# Editing a minibinder against thiol peroxidase

The target was a bacterial thiol peroxidase: MPMNITSHGEKIATLNPPISGDAPDFELTDLKGNKIKLSKLEKPVLISVFPDINTRVCSLQTKHFNLEAAKHSEIDFLSISNNTADEQKNWCATEGVDMTILADDGTFGKAYGLILNGGPLEGRLARSVFVVKNGQIVYSEVLSELSDEPNYEKALAATK

The starting minibinder was: SPEEEREFERKFEEEFKRFLERRRERRRRLGLPPRTPEEEEEDYRLMKIILRKEFDGDYDEAIEWLRRQPQ

This is the structural model for those sequences.
Amino acid sequence: MPMNITSHGEKIATLNPPISGDAPDFELTDLKGNKIKLSKLEKPVLISVFPDINTRVCSLQTKHFNLEAAKHSEIDFLSISNNTADEQKNWCATEGVDMTILADDGTFGKAYGLILNGGPLEGRLARSVFVVKNGQIVYSEVLSELSDEPNYEKALAATK
Amino acid sequence: SPEEEREFERKFEEEFKRFLERRRERRRRLGLPPRTPEEEEEDYRLMKIILRKEFDGDYDEAIEWLRRQPQ
């Protein structure tokens, strides 16, 4: 049963319900050229996903988890969007942020069912947060309203 | 202001037309069906609303964001 995705209260797309169970693996390259493969990460992984790093809510989401990453060396924090690596690098330089940000090449968004399939934001990734422990999704939040921020406290609690 | 609204409307019309052409080219290249005129009209309406609200009325930033959207 598809979920309606809204932006500022306007329906723009639909998605299938959030995936659960086994976390689909992926391998993407970070801004420093390191390959990050989910199945090789030993710690709990918090995956922060957003439509466009150059918008306010995406920036707030990313900065929030960047601050949390500094406090929690026991958690791997990943930020993912399908912005180009150059766009992500420019954002990091402008904001003074140095964190793991991955440019989705389509494989992550497809496997996680996050690609908006129509409307003016077609092709972008829905705002979401996943927590993966031992290869299993233990928390999933896909925002039905894209202008809302995720529940940061619940996501972080799930990493325990 | 009324002047800012008129300028936004003019720039939005121009940039949205270019955005639609980029999307049409991409869909043709990928073999996807063209969007109907009704669907494009709805995309126009929705994009205008989103830009006004997403950028807190900073119309210059909103137009620049639209200009940068990929094909």

All structures and binding effects here are model predictions, and experiments might show something different.

## The target surfaces around P120 and H8

The first candidate was R23M+D60E. In the binder's first helix, R23 lay against target P120 and hydrogen-bonded to the backbone of G119 and P120; binder D60 had no steady contact. Relative to the starting design, the edits made the predicted interaction neither stronger nor weaker, and they were dropped. M23 rested against target E122, perhaps offsetting the lost bonds, while E60 stayed unengaged.

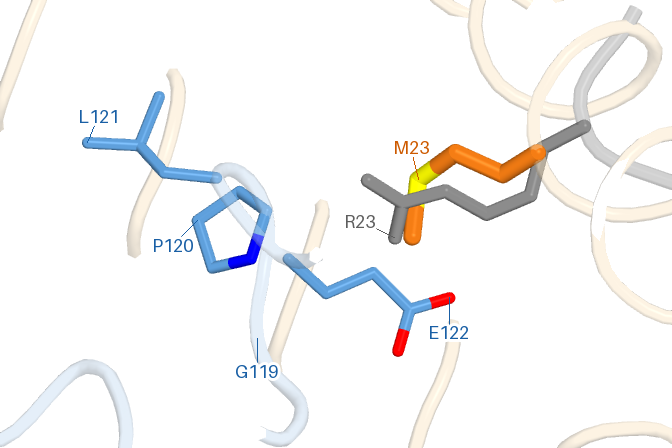
R23M is shown beside target G119 to E122, with the old side chain gray, the new one orange and target residues blue. In every panel, a dashed line is a polar contact in that particular model; the discussion ignores those that don't recur across predictions.

K53Y+E54N altered the second helix, where K53 touched target H8 and E54 hydrogen-bonded to H8 and touched target T55. With these swapped in, the binder was predicted to bind much as before, so the starting design stayed. Y53 still touched H8, and binder N54 bonded to target S7 and met L146, apparently an even exchange.

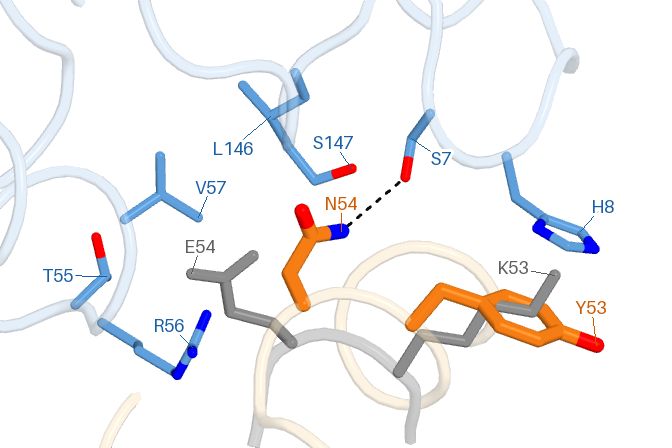
K53Y+E54N is shown with target residues including S7, H8, T55 and L146.

R45V+K53Q replaced an arginine salt-bridged to target E10 and the lysine beside H8. With this pair, the binder was expected to bind far less tightly. Q53 gained a hydrogen bond to H8, but V45 had no steady partner, and binder I49 also lost E10. Losing hold of this acidic target residue was the likeliest cause.

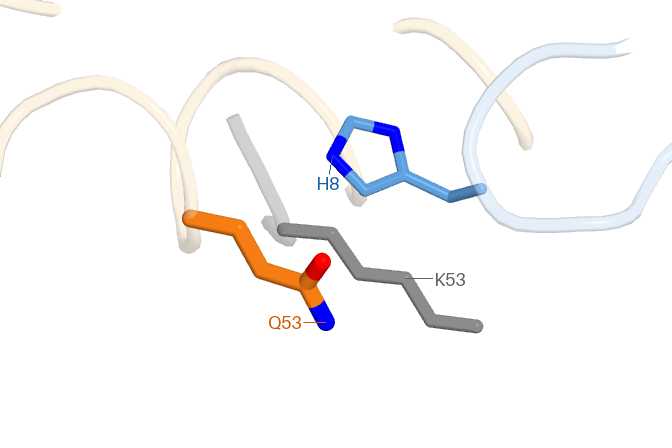
K53Q is shown beside target H8.

R23N+I49R changed the arginine at target G119 and P120 and the isoleucine against target E10. Relative to the starting design, it made the modelled interaction much weaker. The binder shifted, N23 only grazed the target, and although R49 formed a salt bridge to E10, binder R45 lost its own. The new charge may have merely displaced an existing pairing.

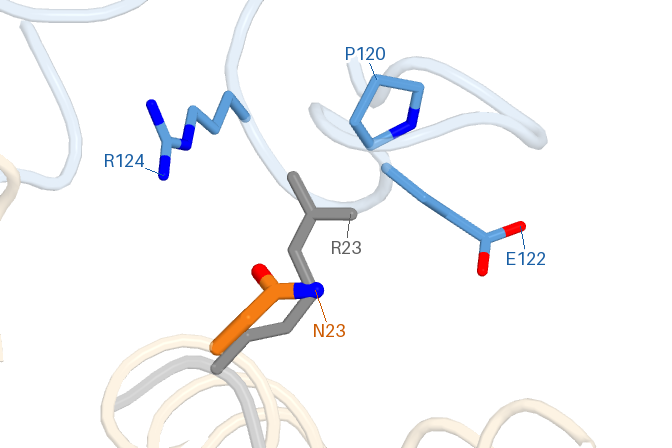
R23N is shown near target P120, E122 and R124, with the old binder superimposed on the new pose.

D43R+E54Q replaced two acidic residues: D43, against target G119, and E54, at target H8 and T55. The swap gave a far weaker predicted binder. The complex could not be modelled reliably, so no contacts were available to explain the loss.

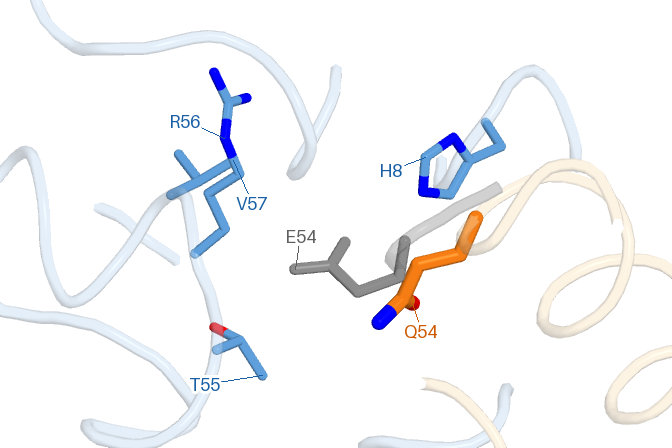
E54Q is shown with target H8, T55, R56 and V57.

R35K+K53N changed a loop arginine salt-bridged to target E122 and the lysine against H8. With these edits, the binder was expected to bind more tightly, and it became the best design so far. K35 kept the bridge and bonded to the backbone of target G119. N53 hydrogen-bonded to target S7 and H8, although binder E54 lost its bond to H8. Asparagine's short amide can both donate and accept hydrogen bonds, which probably suited this site, but either edit could have supplied the gain.

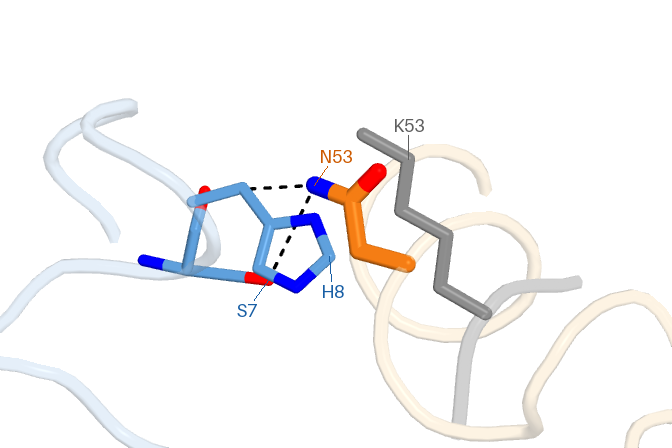
K53N is shown with target S7 and H8.

## Along the binder's second helix

With R35K+K53N carried forward, the next candidate added D43S+R68E. D43 lay against target G119 and P120, while R68 only brushed target N54. Relative to the best design so far, the pair weakened the predicted interaction. S43 scarcely reached its partners, E68 had none, and binder K35 lost its bond to G119. Serine may have been too small to support this patch.

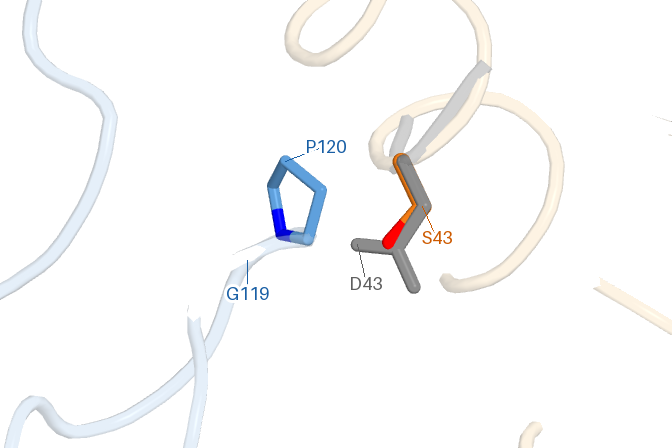
D43S is shown beside target G119 and P120.

R18P+I49L changed R18, which had no steady target contact, and I49, which rested on target E10. The swap produced a stronger predicted binder, and both edits were kept. L49 still touched E10, and P18 remained unengaged. Elsewhere, binder F19 met target P120, R23 moved from P120 to the backbone of target E122, and binder R26 formed a salt bridge with E122. Proline often distorts helices and may have repositioned the first, though its effect was not separated from leucine's.

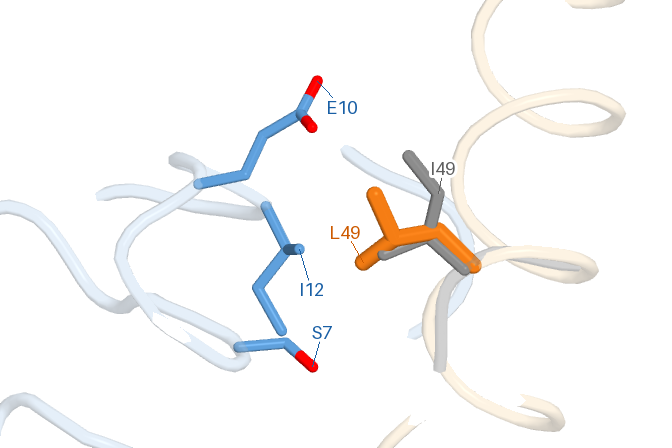
I49L is shown with target S7, E10 and I12.

D43V+N53Y replaced the aspartate against target G119 and P120 and the asparagine bonded to target S7 and H8. With this pair, the binder was expected to bind less tightly. V43 preserved the packing, whereas Y53 touched H8 without any of asparagine's hydrogen bonds. Their loss was a plausible cause, although the first helix's contacts also changed.

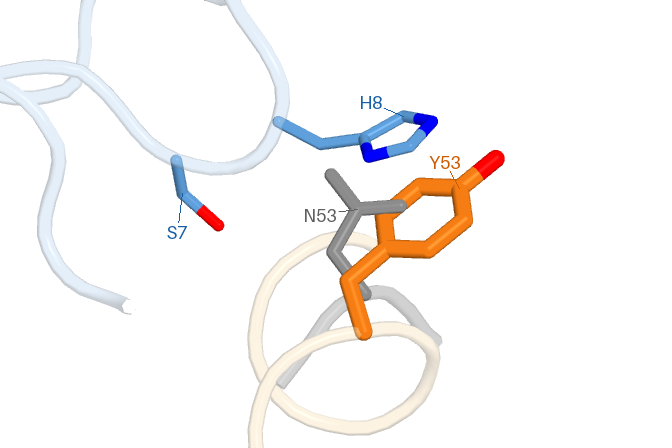
N53Y is shown with target S7 and H8.

Next came E54W+Q69M. E54 now bonded to target S7, touched L146 and sat near the like-charged E145; binder Q69 bonded to target D52 and R124. Relative to the best design so far, the edits weakened the computed interaction. W54 lay against target T55, L121 and L146, and M69 against L121, but binder N53 lost its bonds to S7. The added nonpolar contact apparently did not repay the lost hydrogen bonds.

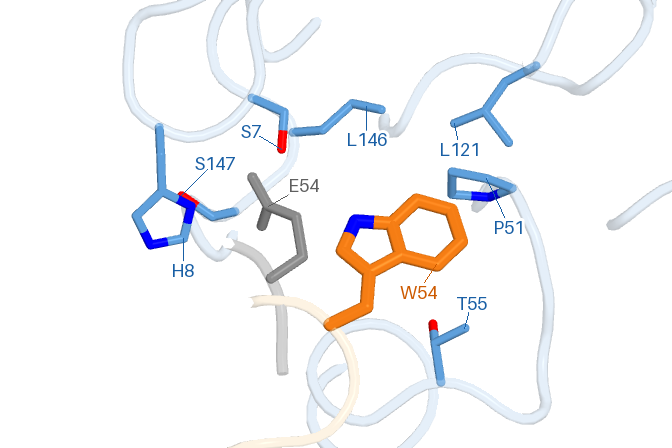
E54W is shown with target residues including S7, T55, L121 and L146.

I50V+E54W paired the same replacement of E54 with a shortening of I50, which touched target I12 and L121. With these swapped in, the binder ended up weaker in the prediction. V50 kept both partners and W54 spread across target P51, D52, T55 and L121, yet binder N53 again lost hydrogen bonds. The recurrence suggested that the bulky tryptophan disturbed its neighbor.

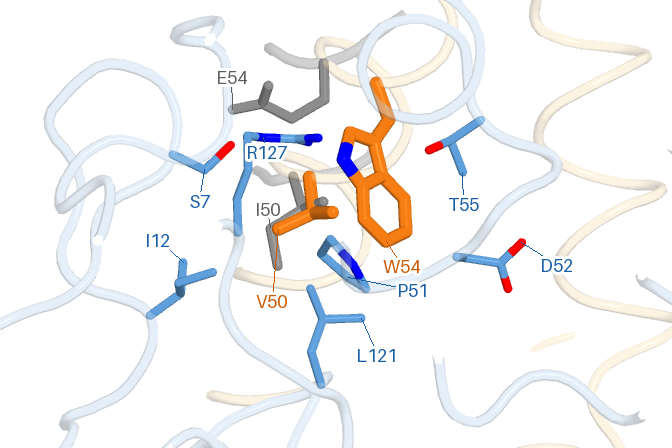
I50V+E54W is shown with target residues including I12, P51, D52, T55 and L121.

R27Y+N53H changed an arginine salt-bridged to target E122 and the asparagine at target S7 and H8. With these edits, looser binding was expected. Y27 offered E122 only an uncharged hydrogen-bonding group, and H53 touched H8 without bonding to it. Both sites gave up polar interactions, so either could have been responsible.

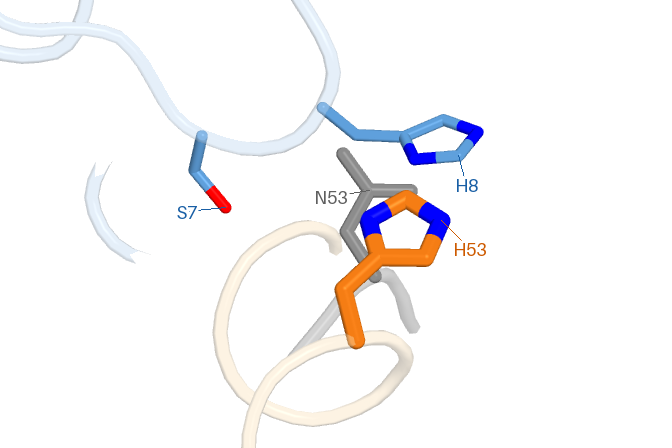
N53H is shown with target S7 and H8.

## The binder's helices and tail at the target surface

F19Y+Q71W changed F19, which lay against target P120, and the terminal Q71, which only brushed target R124. Relative to the best design so far, the pair strengthened the predicted interaction, and both edits were carried forward. Y19 hydrogen-bonded to the backbone of P120, and W71 settled against target N82, G123 and R124. Binder R23 also met target L121, and binder D56 met target R56. Tyrosine's hydroxyl and tryptophan's broad ring may both have helped.

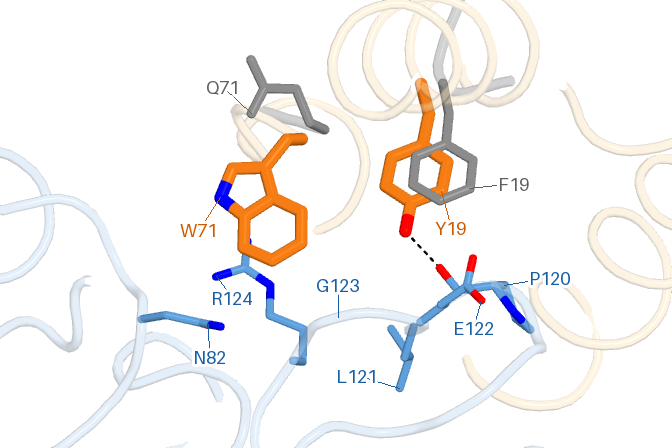
F19Y+Q71W is shown with target N82 and P120 to R124.

L49R+W71L replaced the leucine on target E10 and the tryptophan against target N82, G123 and R124. The swap left a much weaker predicted binder. R49 formed a salt bridge to E10 and bonded to the backbone of target S7 and H8, but binder N53 lost its bond to the S7 backbone, and binder E42 came near the like-charged E10. L71 made no lasting contact. Competition from arginine and the release of the tail probably outweighed the new bonds.

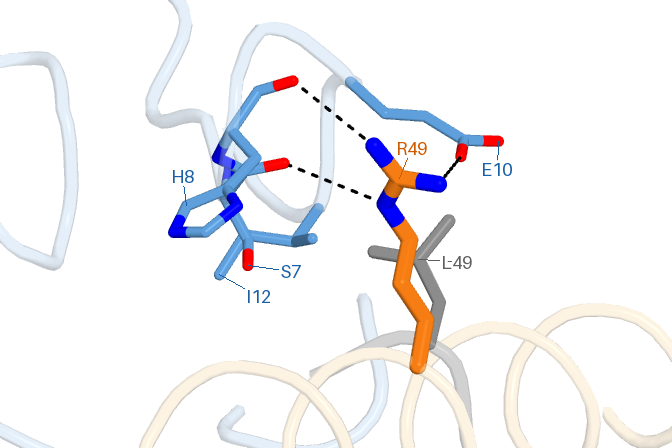
L49R is shown with target S7, H8, E10 and I12.

Y19F+D43S removed the hydroxyl bonded to target P120 and shortened the side chain against G119 and P120. With this pair, the binder was expected to bind far less tightly. F19 and S43 made only glancing contact, and binder K35 lost its bond to G119, as it had with the earlier D43S. Loosening the same target loop from both helices may explain the size of the loss.

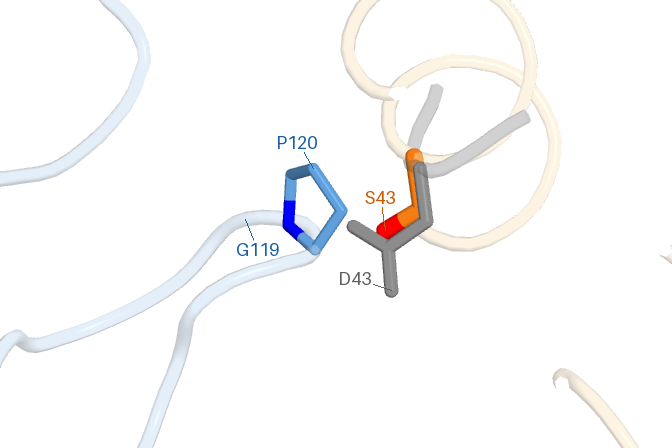
D43S is shown with target G119 and P120.

R23Q+W71Q changed the tryptophan against target N82, G123 and R124, along with R23, which touched target L121 and bonded to the E122 backbone near the like-charged R124. Relative to the best design so far, the edits made the modelled interaction weaker. Q23 only grazed target P120 and E122, and Q71 had no steady partner. Any relief of charge repulsion seemingly failed to make up for the lost contacts.

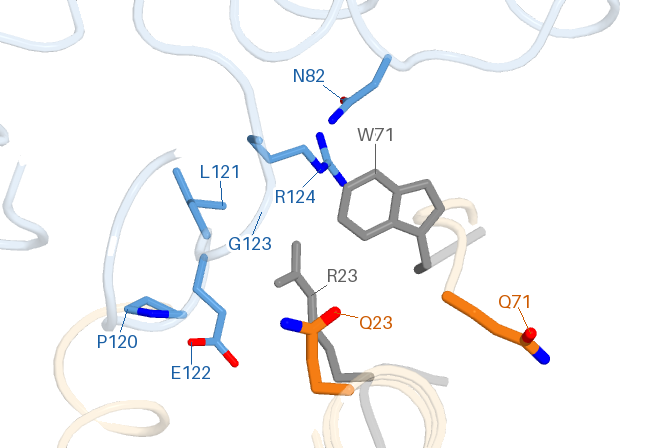
R23Q+W71Q is shown with target N82 and P120 to R124.

## The whole interface

The best design overall carried R18P+F19Y+R35K+I49L+K53N+Q71W. Its interface was confidently modelled, and it was predicted to bind far more tightly than the starting design.

Its sequence was: SPEEEREFERKFEEEFKPYLERRRERRRRLGLPPKTPEEEEEDYRLMKLILRNEFDGDYDEAIEWLRRQPW

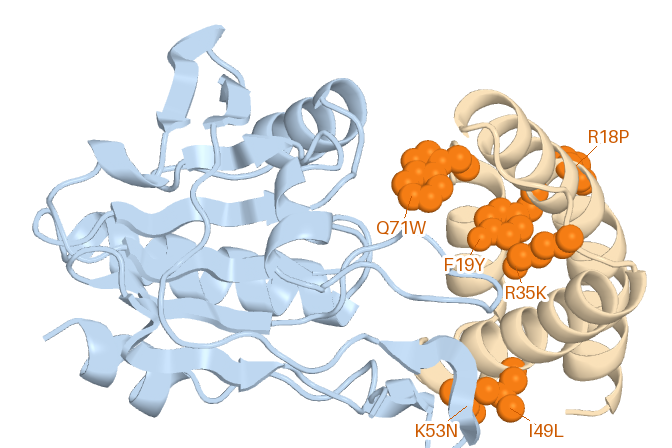
The final complex is shown with the target pale blue, the binder pale orange and the side chains that differ from the start as orange spheres.

Because the edits came in pairs, preferences at single positions remain inferences. Around the target loop from G119 to R124, the predictions favored hydrogen-bond donors that reached the backbone (binder Y19, R23 and K35) and positive charges facing E122 (binder R27 and K35). They also favored close packing on this loop by binder D43, L46 and M47, and a broad aromatic ring at position 71.

Along target S7 to I12, the predictions favored a short amide at binder position 53, arginine at 45 to pair with E10, and aliphatic side chains at 49 and 50. Binder E54, W65 and Q69 supplied further hydrogen bonds, while the acidic D56 and E61 paired with target R56.

The predictions favored avoiding arginine at binder position 49, tryptophan at 54, rings in place of N53, amides at 23, and replacements for D43, R45 or W71. A new salt bridge or a larger side chain tended not to help when it came at the cost of a neighbor's polar contacts.